Scientist: What is the target, and where does the antibody sit on it?

Colleague: It is the PWWP domain of PWWP domain-containing protein 3 from Schizosaccharomyces pombe. The site spans strands, neighbouring loops and a helical stretch. Every structure and outcome we discuss is computed, not measured.

Scientist: The target sequence is: NGEYVLAKMSSFPWWPARVASQKSIPTEVRERLKRNFRMDNGIFVQFLPSRDYAIISSSNVLPLTVD

The starting antibody Fv is: VH: EVQLVESGGGLVQPGGSLRLSCAASGFMFGAFYMNWVRQAPGKGLEWVGEIRTKPDSYTTHYAESVKGRFTISRDDSKNSLYLQMNSLKTEDTAVYYCARGHPSSYYGLLNEGGGAPWGQGTTVTVSS VL: DIVMTQTPLSLSVTPGQPASISCKSSQSLLDSDGYNQLNWVLQKPGQSPQRLIYEASNRASGVPDRFSGSGSGTDFTLKISRVEAEDVGVYYCMQSLRGLTFGQGTKLEIK

The two are predicted to dock like this:
Amino acid sequence: NGEYVLAKMSSFPWWPARVASQKSIPTEVRERLKRNFRMDNGIFVQFLPSRDYAIISSSNVLPLTVD
Amino acid sequence: EVQLVESGGGLVQPGGSLRLSCAASGFMFGAFYMNWVRQAPGKGLEWVGEIRTKPDSYTTHYAESVKGRFTISRDDSKNSLYLQMNSLKTEDTAVYYCARGHPSSYYGLLNEGGGAPWGQGTTVTVSS
Amino acid sequence: DIVMTQTPLSLSVTPGQPASISCKSSQSLLDSDGYNQLNWVLQKPGQSPQRLIYEASNRASGVPDRFSGSGSGTDFTLKISRVEAEDVGVYYCMQSLRGLTFGQGTKLEIK
């Protein structure tokens, strides 16, 4: 929850995003995404800096680490 | 930060042509419809037209006042939107803004919808 | 074409007092998911337009809570509960269902 990641949408590069937890995402936004995009075990993300939301398969999400 | 930056404005004679550009950054440009909006001096905002995305076959729509004279195009590899203006008239004098439109439903994005953000505008003056 | 009609076209308001702007559209602005594609935009003197309200009632990021939107379908209202000096400018309602089309604008001034 709240961690920074790279998320992959078809046709676009891996893009910086933040994992959107139930606390950080409005309930209506979460329900709209689920209704429009059936995805079991999907991860809700907010792309940055634009703050657009999506639900992304866990296989298309990588942690963004700071070493 | 999300940015839209218009350029290419200037002084042109009636009957002339001008091409405006809009450079986008900070979002997945190819996933969004894009719009041109203008504002004549002392007047309100007027929609010029819209271009959709690759999955929508880049379909365009225009206000009646510019149909047949203006052409909207985009280059997703350059994150750029264009407005080709031909057969310019004095009433086309305005500040021209680009504005992000609705995300294409193909990509599964959800946001605040079309109509934000906006660029700072570029000024076109059509005068003898 | 969707026609947007705003009233009033001009408001002069004492600071601290409320203001209300009405917008009517010629067609319903409900999208296929049931969300109103109606926005309120403020253009302050010398600036680009900035969105205040989206989907009729949702405040955009950074917009003070004294701004509120309401309405559905064809009838919409923007309210400012307590007008401040920084609120001067021209307010537009804007539909985003098909293209972006605008009301005539409402100029808000401080008395």
């Amino acid at each position: 929850n709240g961690e920074y990641v790279l998320a992959k949408m078809s046709s676009f590069p891996w893009w910086p995003a933040r994992v959107a937890s139930q606390k950080s995402i409005p309930t209506e936004v979460r329900e709209r995404l689920k209704r429009n995009f059936r995805m079991d075990n999907g991860i809700f993300v907010q792309f940055l800096p634009s703050r657009d939301y999506a639900i992304i398969s866990s296989s298309n999400v990588l942690p963004l680490t700071v070493d | 930060e999300v940015q839209l930056v218009e350029s290419g404005g200037g002084l042109v004679q009636p009957g002339g042509s001008l091409r405006l550009s809009c450079a986008a950054s900070g979002f997945m440009f190819g996933a969004f419809y894009m719009n041109w909006v203008r504002q004549a001096p002392g007047k309100g905002l007027e929609w010029v037209g819209e271009i959709r995305t690759k999955p929508d076959s880049y379909t365009t729509h225009y206000a009646e006042s510019v149909k047949g004279r203006f052409t909207i195009s985009r280059d997703d590899s350059k994150n750029s939107l264009y407005l080709q203006m031909n057969s310019l008239k004095t009433e086309d004098t305005a500040v021209y803004y680009c504005a992000r439109g609705h995300p294409s439903s193909y990509y599964g994005l959800l946001n605040e919808g079309g109509g934000a953000p906006w660029g700072q505008g570029t000024t076109v003056t059509v005068s003898s | 074409d969707i026609v947007m009609t705003q009233t009033p076209l001009s408001l002069s308001v004492t600071p601290g007092q409320p203001a209300s702007i009405s917008c009517k559209s010629s067609q319903s602005l409900l999208d296929s998911d049931g969300y109103n594609q109606l926005n309120w935009v403020l253009q302050k003197p010398g600036q680009s337009p900035q969105r205040l309200i989206y989907e009729a009632s949702n405040r955009a990021s950074g917009v003070p809570d004294r701004f509120s939107g309401s309405g559905s379908g064809t009838d919409f209202t923007l309210k400012i509960s307590r007008v401040e000096a920084e609120d001067v400018g021209v307010y537009y309602c804007m539909q985003s269902l098909r293209g972006l089309t605008f009301g005539q604008g409402t100029k808000l001034e401080i008395k």

How do they meet?

Colleague: Numbering runs sequentially along each chain; binder residues carry VH or VL, and the rest are the target's. VH M28 lies against a hydrophobic patch of M9, F12, W15 and F47. In CDR-H3, VH R100 forms a salt bridge with D52, and VH L110 pairs backbones with Y53. VL Y35 and VL E55 face the helical stretch.

Scientist: Will the target be bound less tightly after VH M28Y + VH F32H + VH G108W?

Colleague: Yes, far less tightly, by prediction. The methionine covers the hydrophobic patch, while the original phenylalanine and glycine only graze the target. Bulkier rings may be hard to fit, but there is no reliable pose to show which substitution is responsible.

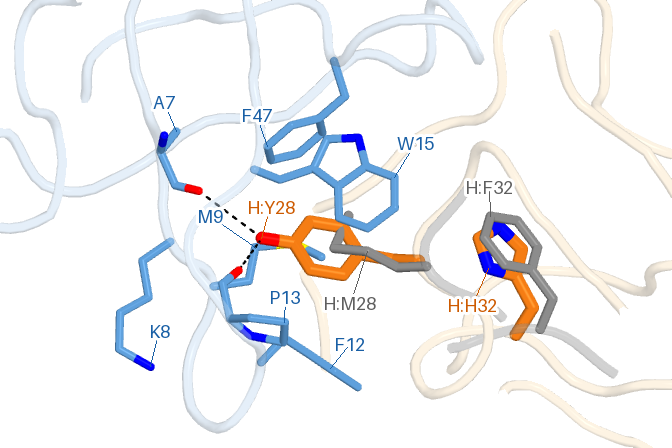
VH M28Y and VH F32H near target M9, F12, W15 and F47, with old side chains gray, new ones orange and target residues blue. In every panel, a dashed line is a polar contact in that particular model; the text counts only contacts that most of the models share.

Scientist: With VH M28F + VH F32A + VH Y107F, would the binder hold on more firmly?

Colleague: No, the predicted hold is less firm. VH F28 reaches the same patch and VH F107 still meets F12, while VH A32 loses a faint contact with D52. New contacts even appear elsewhere, so the contacts don't readily explain the decline.

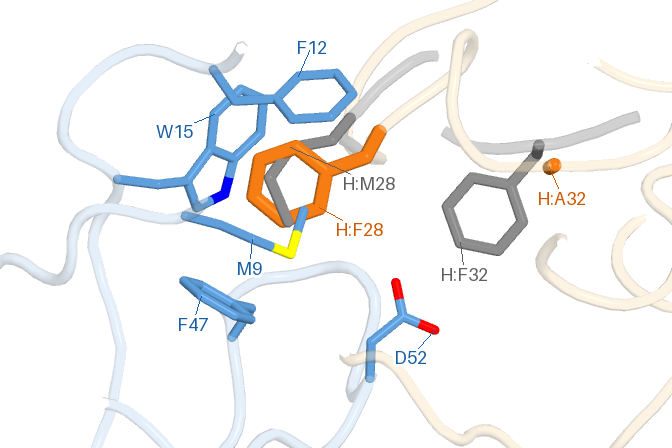
VH M28F and VH F32A with target M9, F12, W15, F47 and D52.

Scientist: Is binding worse or better with VH G30Y + VL D33S?

Colleague: It is predicted to be far worse. The original residues, in CDR-H1 and CDR-L1, only brush F12 and N36 respectively. Replacing glycine might strain its loop, but without a dependable pose the cause stays open.

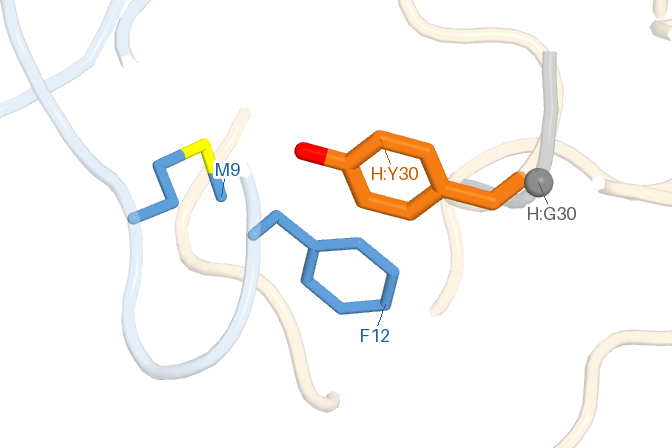
VH G30Y beside target M9 and F12.

Scientist: Does VH M28I + VH G108P weaken or strengthen the grip?

Colleague: It strengthens the modelled grip, and this variant becomes the running best. VH I28, in CDR-H1, covers the same patch as methionine. In CDR-H3, where glycine hardly engages, VH P108 rests against M9 and F37 and makes a backbone hydrogen bond with I55. Both new residues are less flexible, which may help, though this variant cannot separate their effects.

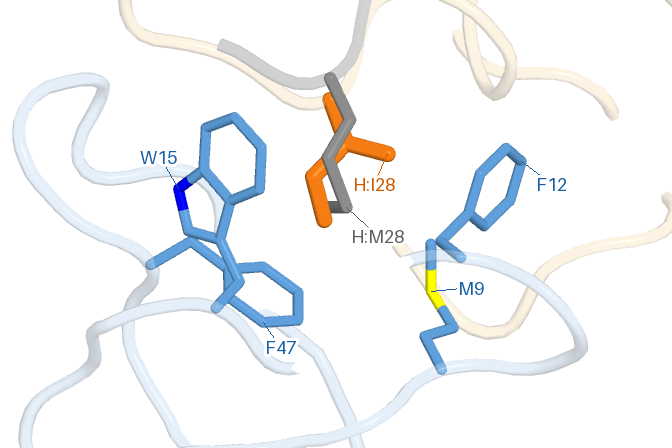
VH M28I with target M9, F12, W15 and F47.

Scientist: Does VH P108G alone render the binder less effective?

Colleague: No, it is expected to be about equally effective. Proline's packing and the I55 bond go, while the VL chain gains contacts with E28 and R35. That points to VH I28 as the likelier source of the preceding gain. The running best keeps proline.

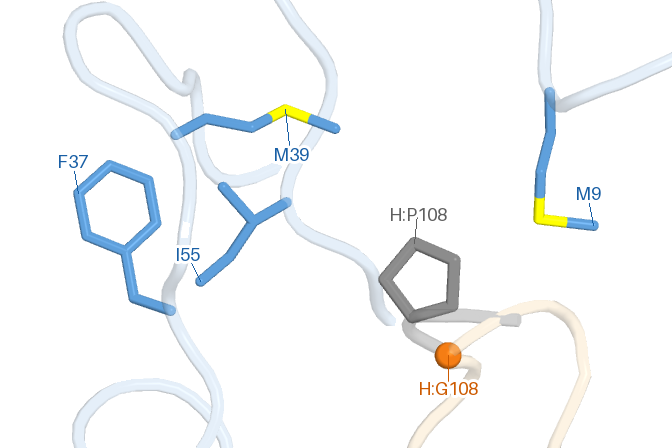
VH P108G near target M9, F37, M39 and I55.

Scientist: How does VH I28M + VH Y107F + VH P108G compare with the running best?

Colleague: It probably underperforms. VH M28 keeps the patch, but VH F107 loses M9, and VH G108 gives up the I55 bond and close packing. Since glycine alone is tolerated, the other substitutions, or the combination, are the likelier cause.

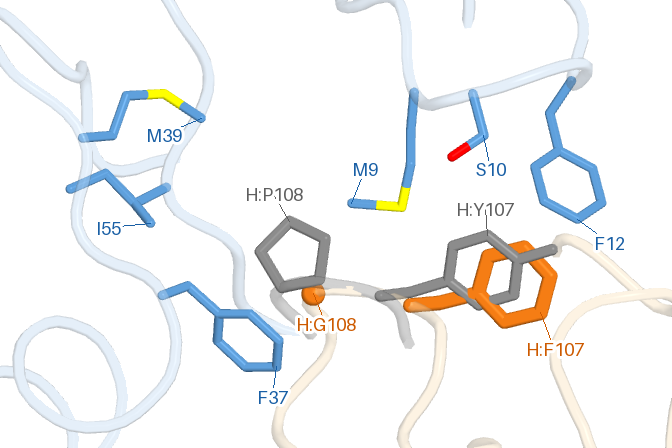
VH P108G and VH Y107F with target M9, S10, F12, F37 and I55.

Scientist: Will the target be bound less tightly after VH P108V?

Colleague: Yes, far less tightly in the prediction. Valine lies against L33, N36 and F37, without proline's M9 contact or I55 bond, and neighbouring VH Y107 also loses M9. Glycine lacks that bond too, so I suspect valine's branched side chain disturbs how the loop sits.

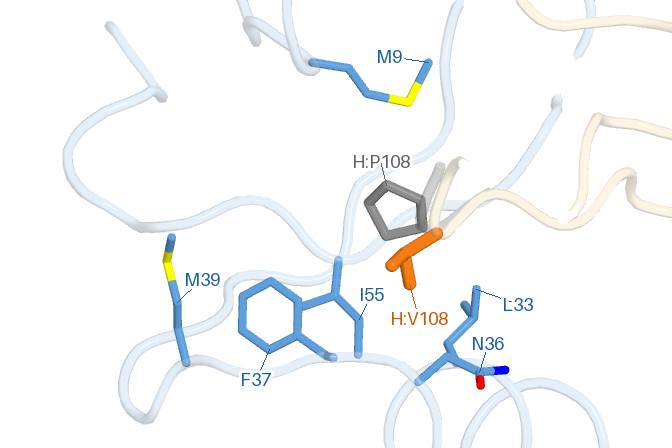
VH P108V among target M9, L33, N36, F37 and I55.

Scientist: With VH E112N, would the binder hold on more firmly?

Colleague: Yes, the computed hold is firmer, and the substitution joins the running best. This CDR-H3 glutamate forms a salt bridge with R51. Asparagine stays against R51, hydrogen-bonds to the backbone of S50, and bonds to D52 through its own backbone. A neutral residue may sit more comfortably beside acidic D52, even at the cost of a salt bridge.

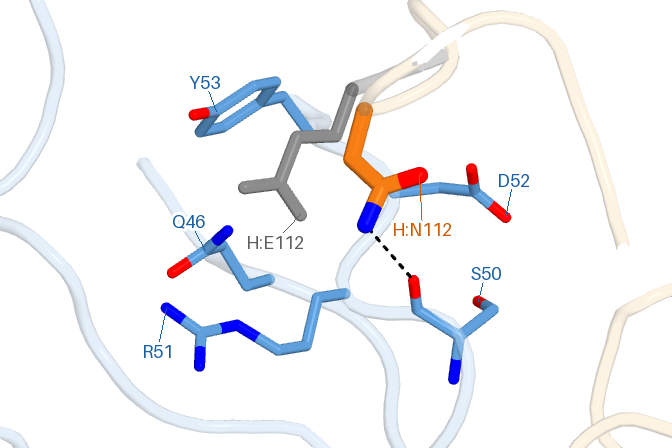
VH E112N with target S50, R51, D52 and Y53.

Scientist: Is binding worse or better with VH I28L + VH P108W?

Colleague: Worse, as modelled. Leucine touches the same aromatic residues as isoleucine. Tryptophan keeps the I55 bond and gains N36 but leaves M9, while VL E55 comes near the like-charged E28. Altered fit or repulsion could contribute, and neither substitution can be singled out.

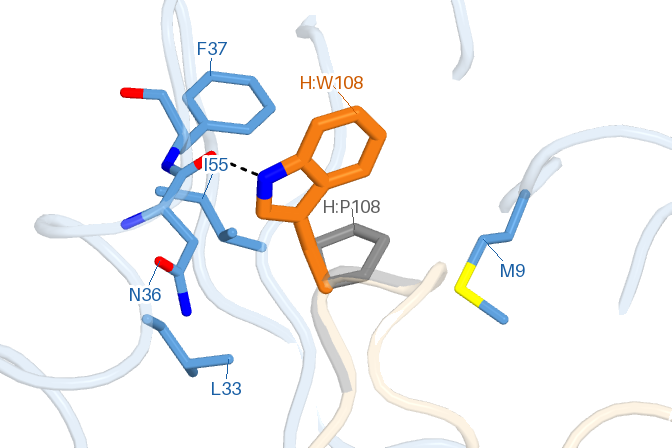
VH P108W with target M9, N36, F37 and I55.

Scientist: Does VH P108G + VH N112Y weaken or strengthen the grip?

Colleague: It weakens the predicted grip. Glycine again loses the I55 bond. Tyrosine abandons S50, R51 and D52 for P26, E28, V29 and Y53, hydrogen-bonding to E28. The large ring may not fit where asparagine does, though it isn't tested alone.

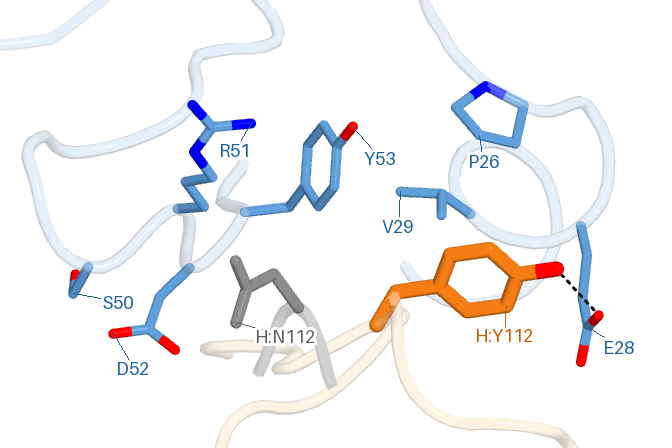
VH N112Y with target P26, E28, V29 and S50 through Y53.

Scientist: Does VL N58F render the binder less effective?

Colleague: No, it is predicted to be about as effective, and it is not carried forward. This CDR-L2 asparagine has no lasting contact, whereas phenylalanine leans on E28. A nonpolar ring probably gains little against a charged side chain.

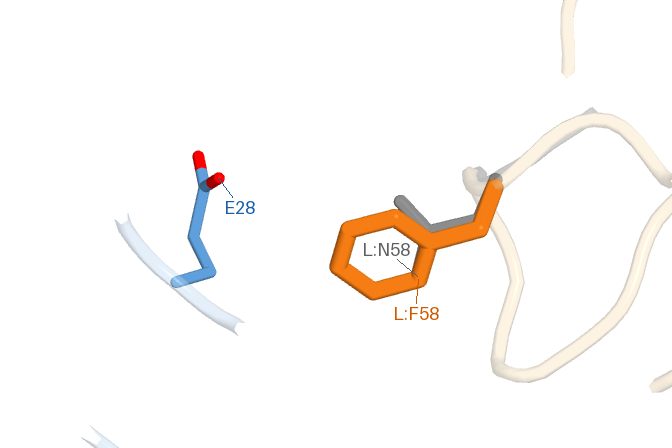
VL N58F beside target E28.

Scientist: How does VH Y106N + VH G115N + VL G99L compare with the running best?

Colleague: It probably outperforms it slightly, and all three are carried forward. Unlike glycine, VH N115 touches S50 and hydrogen-bonds to its backbone, while VH N112 switches to the backbone of R51. The other two positions make no stable contact before or after. The added amide is a plausible contributor, but its effect isn't isolated.

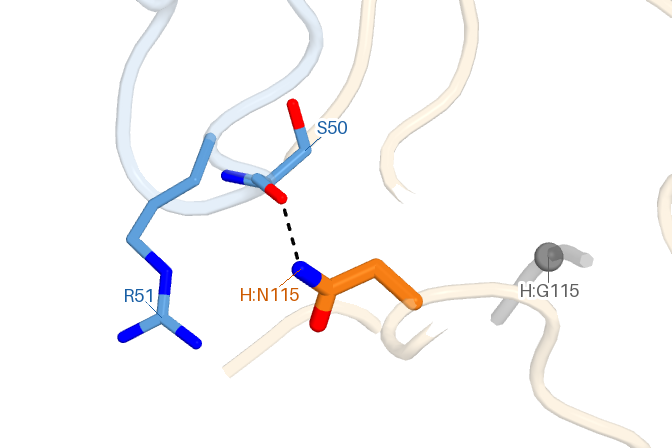
VH G115N near target S50 and R51, with the old binder laid onto the new pose.

Scientist: Will the target be bound less tightly after VH A31F + VH N111R?

Colleague: Yes, predicted binding is far weaker. VH F31 extends alanine's F12 contact to M9 and F47, while VH R111, like the asparagine, only skims D52. Elsewhere, VH V2 loses P49, VH N112 its bond to R51, and VL D33 a salt bridge with R35. The added bulk may unsettle the wider interface.

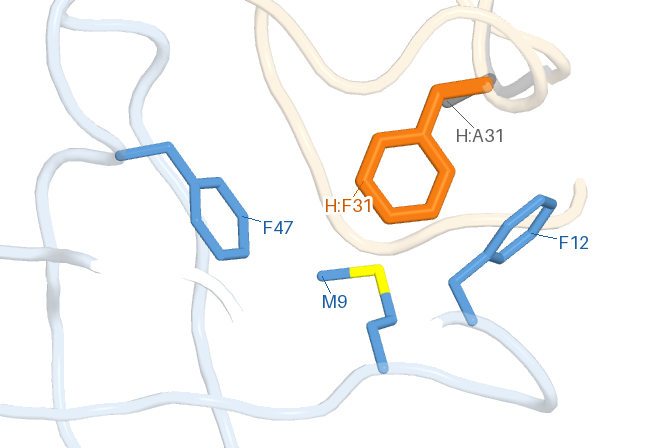
VH A31F with target M9, F12 and F47.

Scientist: With VH I28M + VH Y107F, would the binder hold on more firmly?

Colleague: No, about as firmly as before in the model, so the running best stands. Methionine adds M9 to the patch contacts, and phenylalanine keeps tyrosine's contacts with M9, S10 and F12. The tyrosine hydroxyl seems dispensable here.

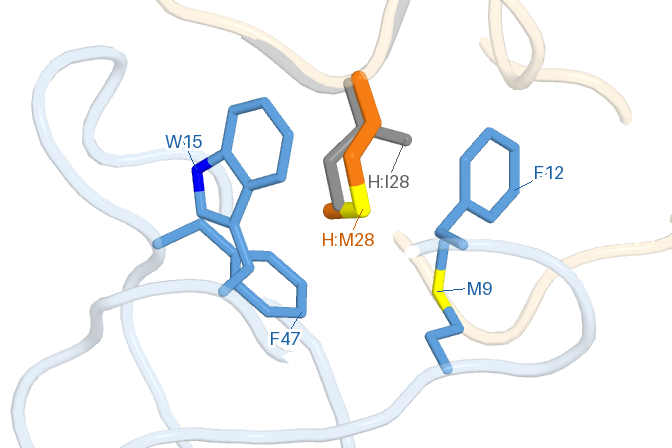
VH I28M among target M9, F12, W15 and F47.

Scientist: Is binding worse or better with VH I28M alone?

Colleague: Worse, by prediction. Methionine again reaches M9, but VH Y107 loses S10. The VL D33 salt bridge goes too, as it does in the preceding variant. Isoleucine's compact shape may seat the loops better, and VH Y107F apparently offsets methionine's cost in this background.

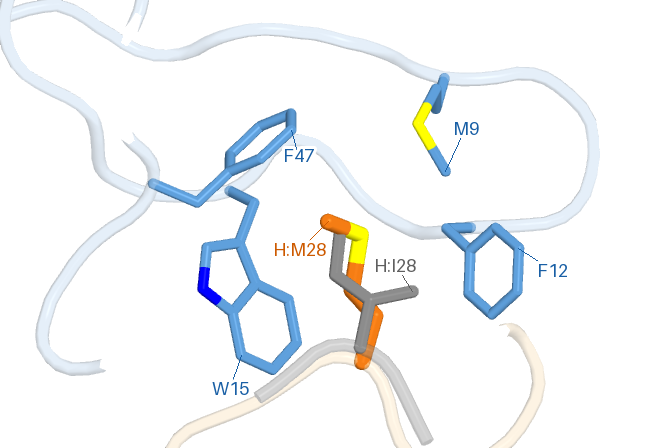
VH I28M beside target M9, F12, W15 and F47.

Scientist: Does VH I28G weaken or strengthen the grip?

Colleague: It greatly weakens the computed grip. Glycine loses F47 and scarcely reaches F12 and W15. The pose shifts, with VH P108 leaving M9 for N36. This suggests that a hydrophobic side chain on the patch helps position the whole binder.

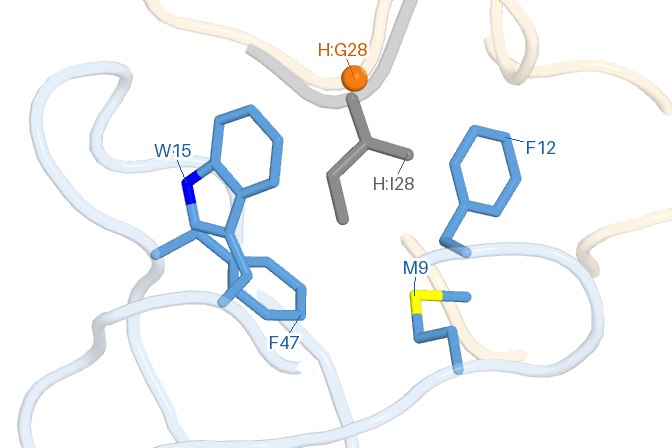
VH I28G with target M9, F12, W15 and F47.

Scientist: Does VH N112P render the binder less effective?

Colleague: No, it is expected to be about equally effective, and asparagine stays. Proline gives up the hydrogen bonds to R51 and D52 and rests against Y53. Those bonds therefore look replaceable, and the earlier gain here may owe more to removing glutamate.

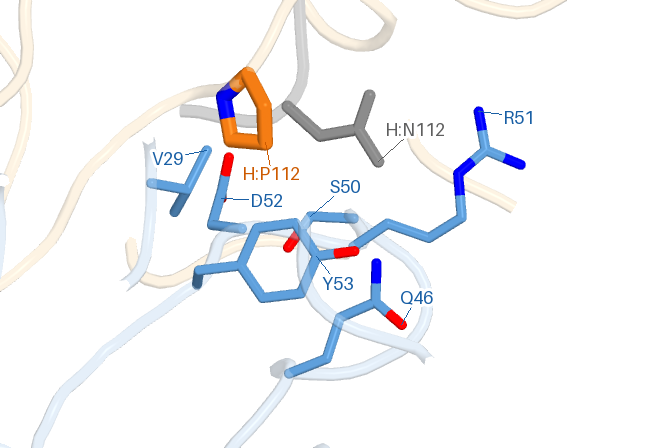
VH N112P with target S50, R51, D52 and Y53.

Scientist: How does VH F27H + VH A31I + VH R100A compare with the running best?

Colleague: It probably underperforms by a wide margin, and no trustworthy pose emerges. In the running best, VH F27 brushes W15, S50 and D52, VH A31 touches F12, and VH R100 pairs with D52. Alanine cannot make that salt bridge, a plausible cost, but either CDR-H1 substitution could also matter.

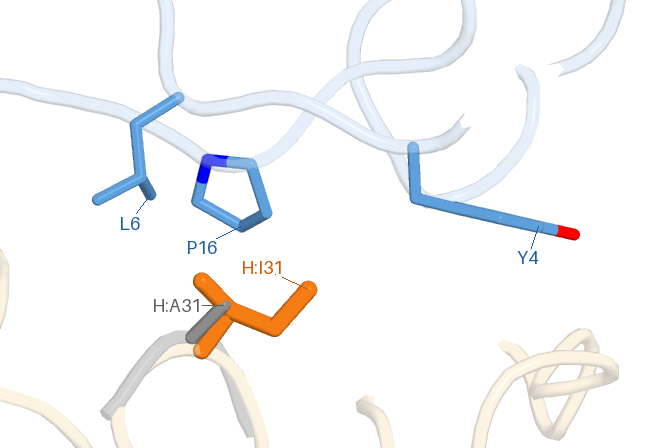
VH A31I with target Y4, L6 and P16, with the old binder laid onto the new pose.

Scientist: Which design ranks best overall?

Colleague: The one carrying VH M28I + VH Y106N + VH G108P + VH E112N + VH G115N + VL G99L. It is predicted to bind far better than the start, with a confidently modelled interface.

Its sequence is: VH: EVQLVESGGGLVQPGGSLRLSCAASGFIFGAFYMNWVRQAPGKGLEWVGEIRTKPDSYTTHYAESVKGRFTISRDDSKNSLYLQMNSLKTEDTAVYYCARGHPSSNYPLLNNGGNAPWGQGTTVTVSS VL: DIVMTQTPLSLSVTPGQPASISCKSSQSLLDSDGYNQLNWVLQKPGQSPQRLIYEASNRASGVPDRFSGSGSGTDFTLKISRVEAEDVGVYYCMQSLRLLTFGQGTKLEIK

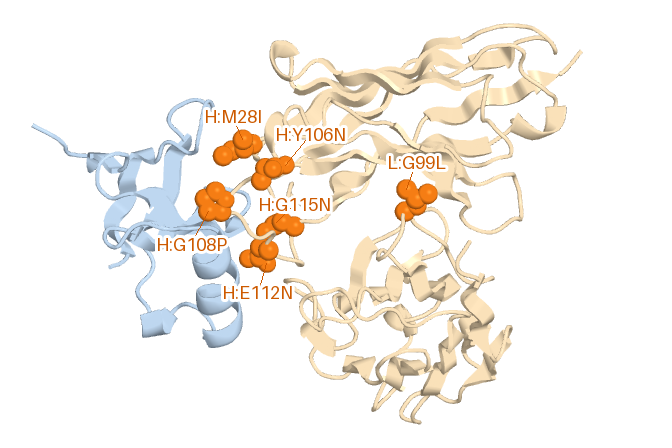
The whole final complex, with the target pale blue, the binder pale orange and side chains that differ from the start as orange spheres.

Scientist: So what does this target want from a binder?

Colleague: The predictions favor a compact, branched hydrophobic residue at VH 28, with isoleucine against F12, W15 and F47. In CDR-H3, they favor proline or glycine at VH 108 and a modest, neutral residue at VH 112, either asparagine or proline. An amide at VH 115 may add a little.

The best design also keeps an aromatic ring at VH 107 against F12, VH L109 against M9 and F47, and VH L110 against the helical stretch. Salt bridges join VH R100 to D52, VL D33 to R35 and VL E55 to R32, though none is tested alone.

The predictions argue against glycine at VH 28, valine at VH 108 and glutamate at VH 112. Larger residues at VH 30 or VH 31 also look risky, although that evidence comes only from combined substitutions. At this site, extra contacts do not by themselves mean better predicted binding.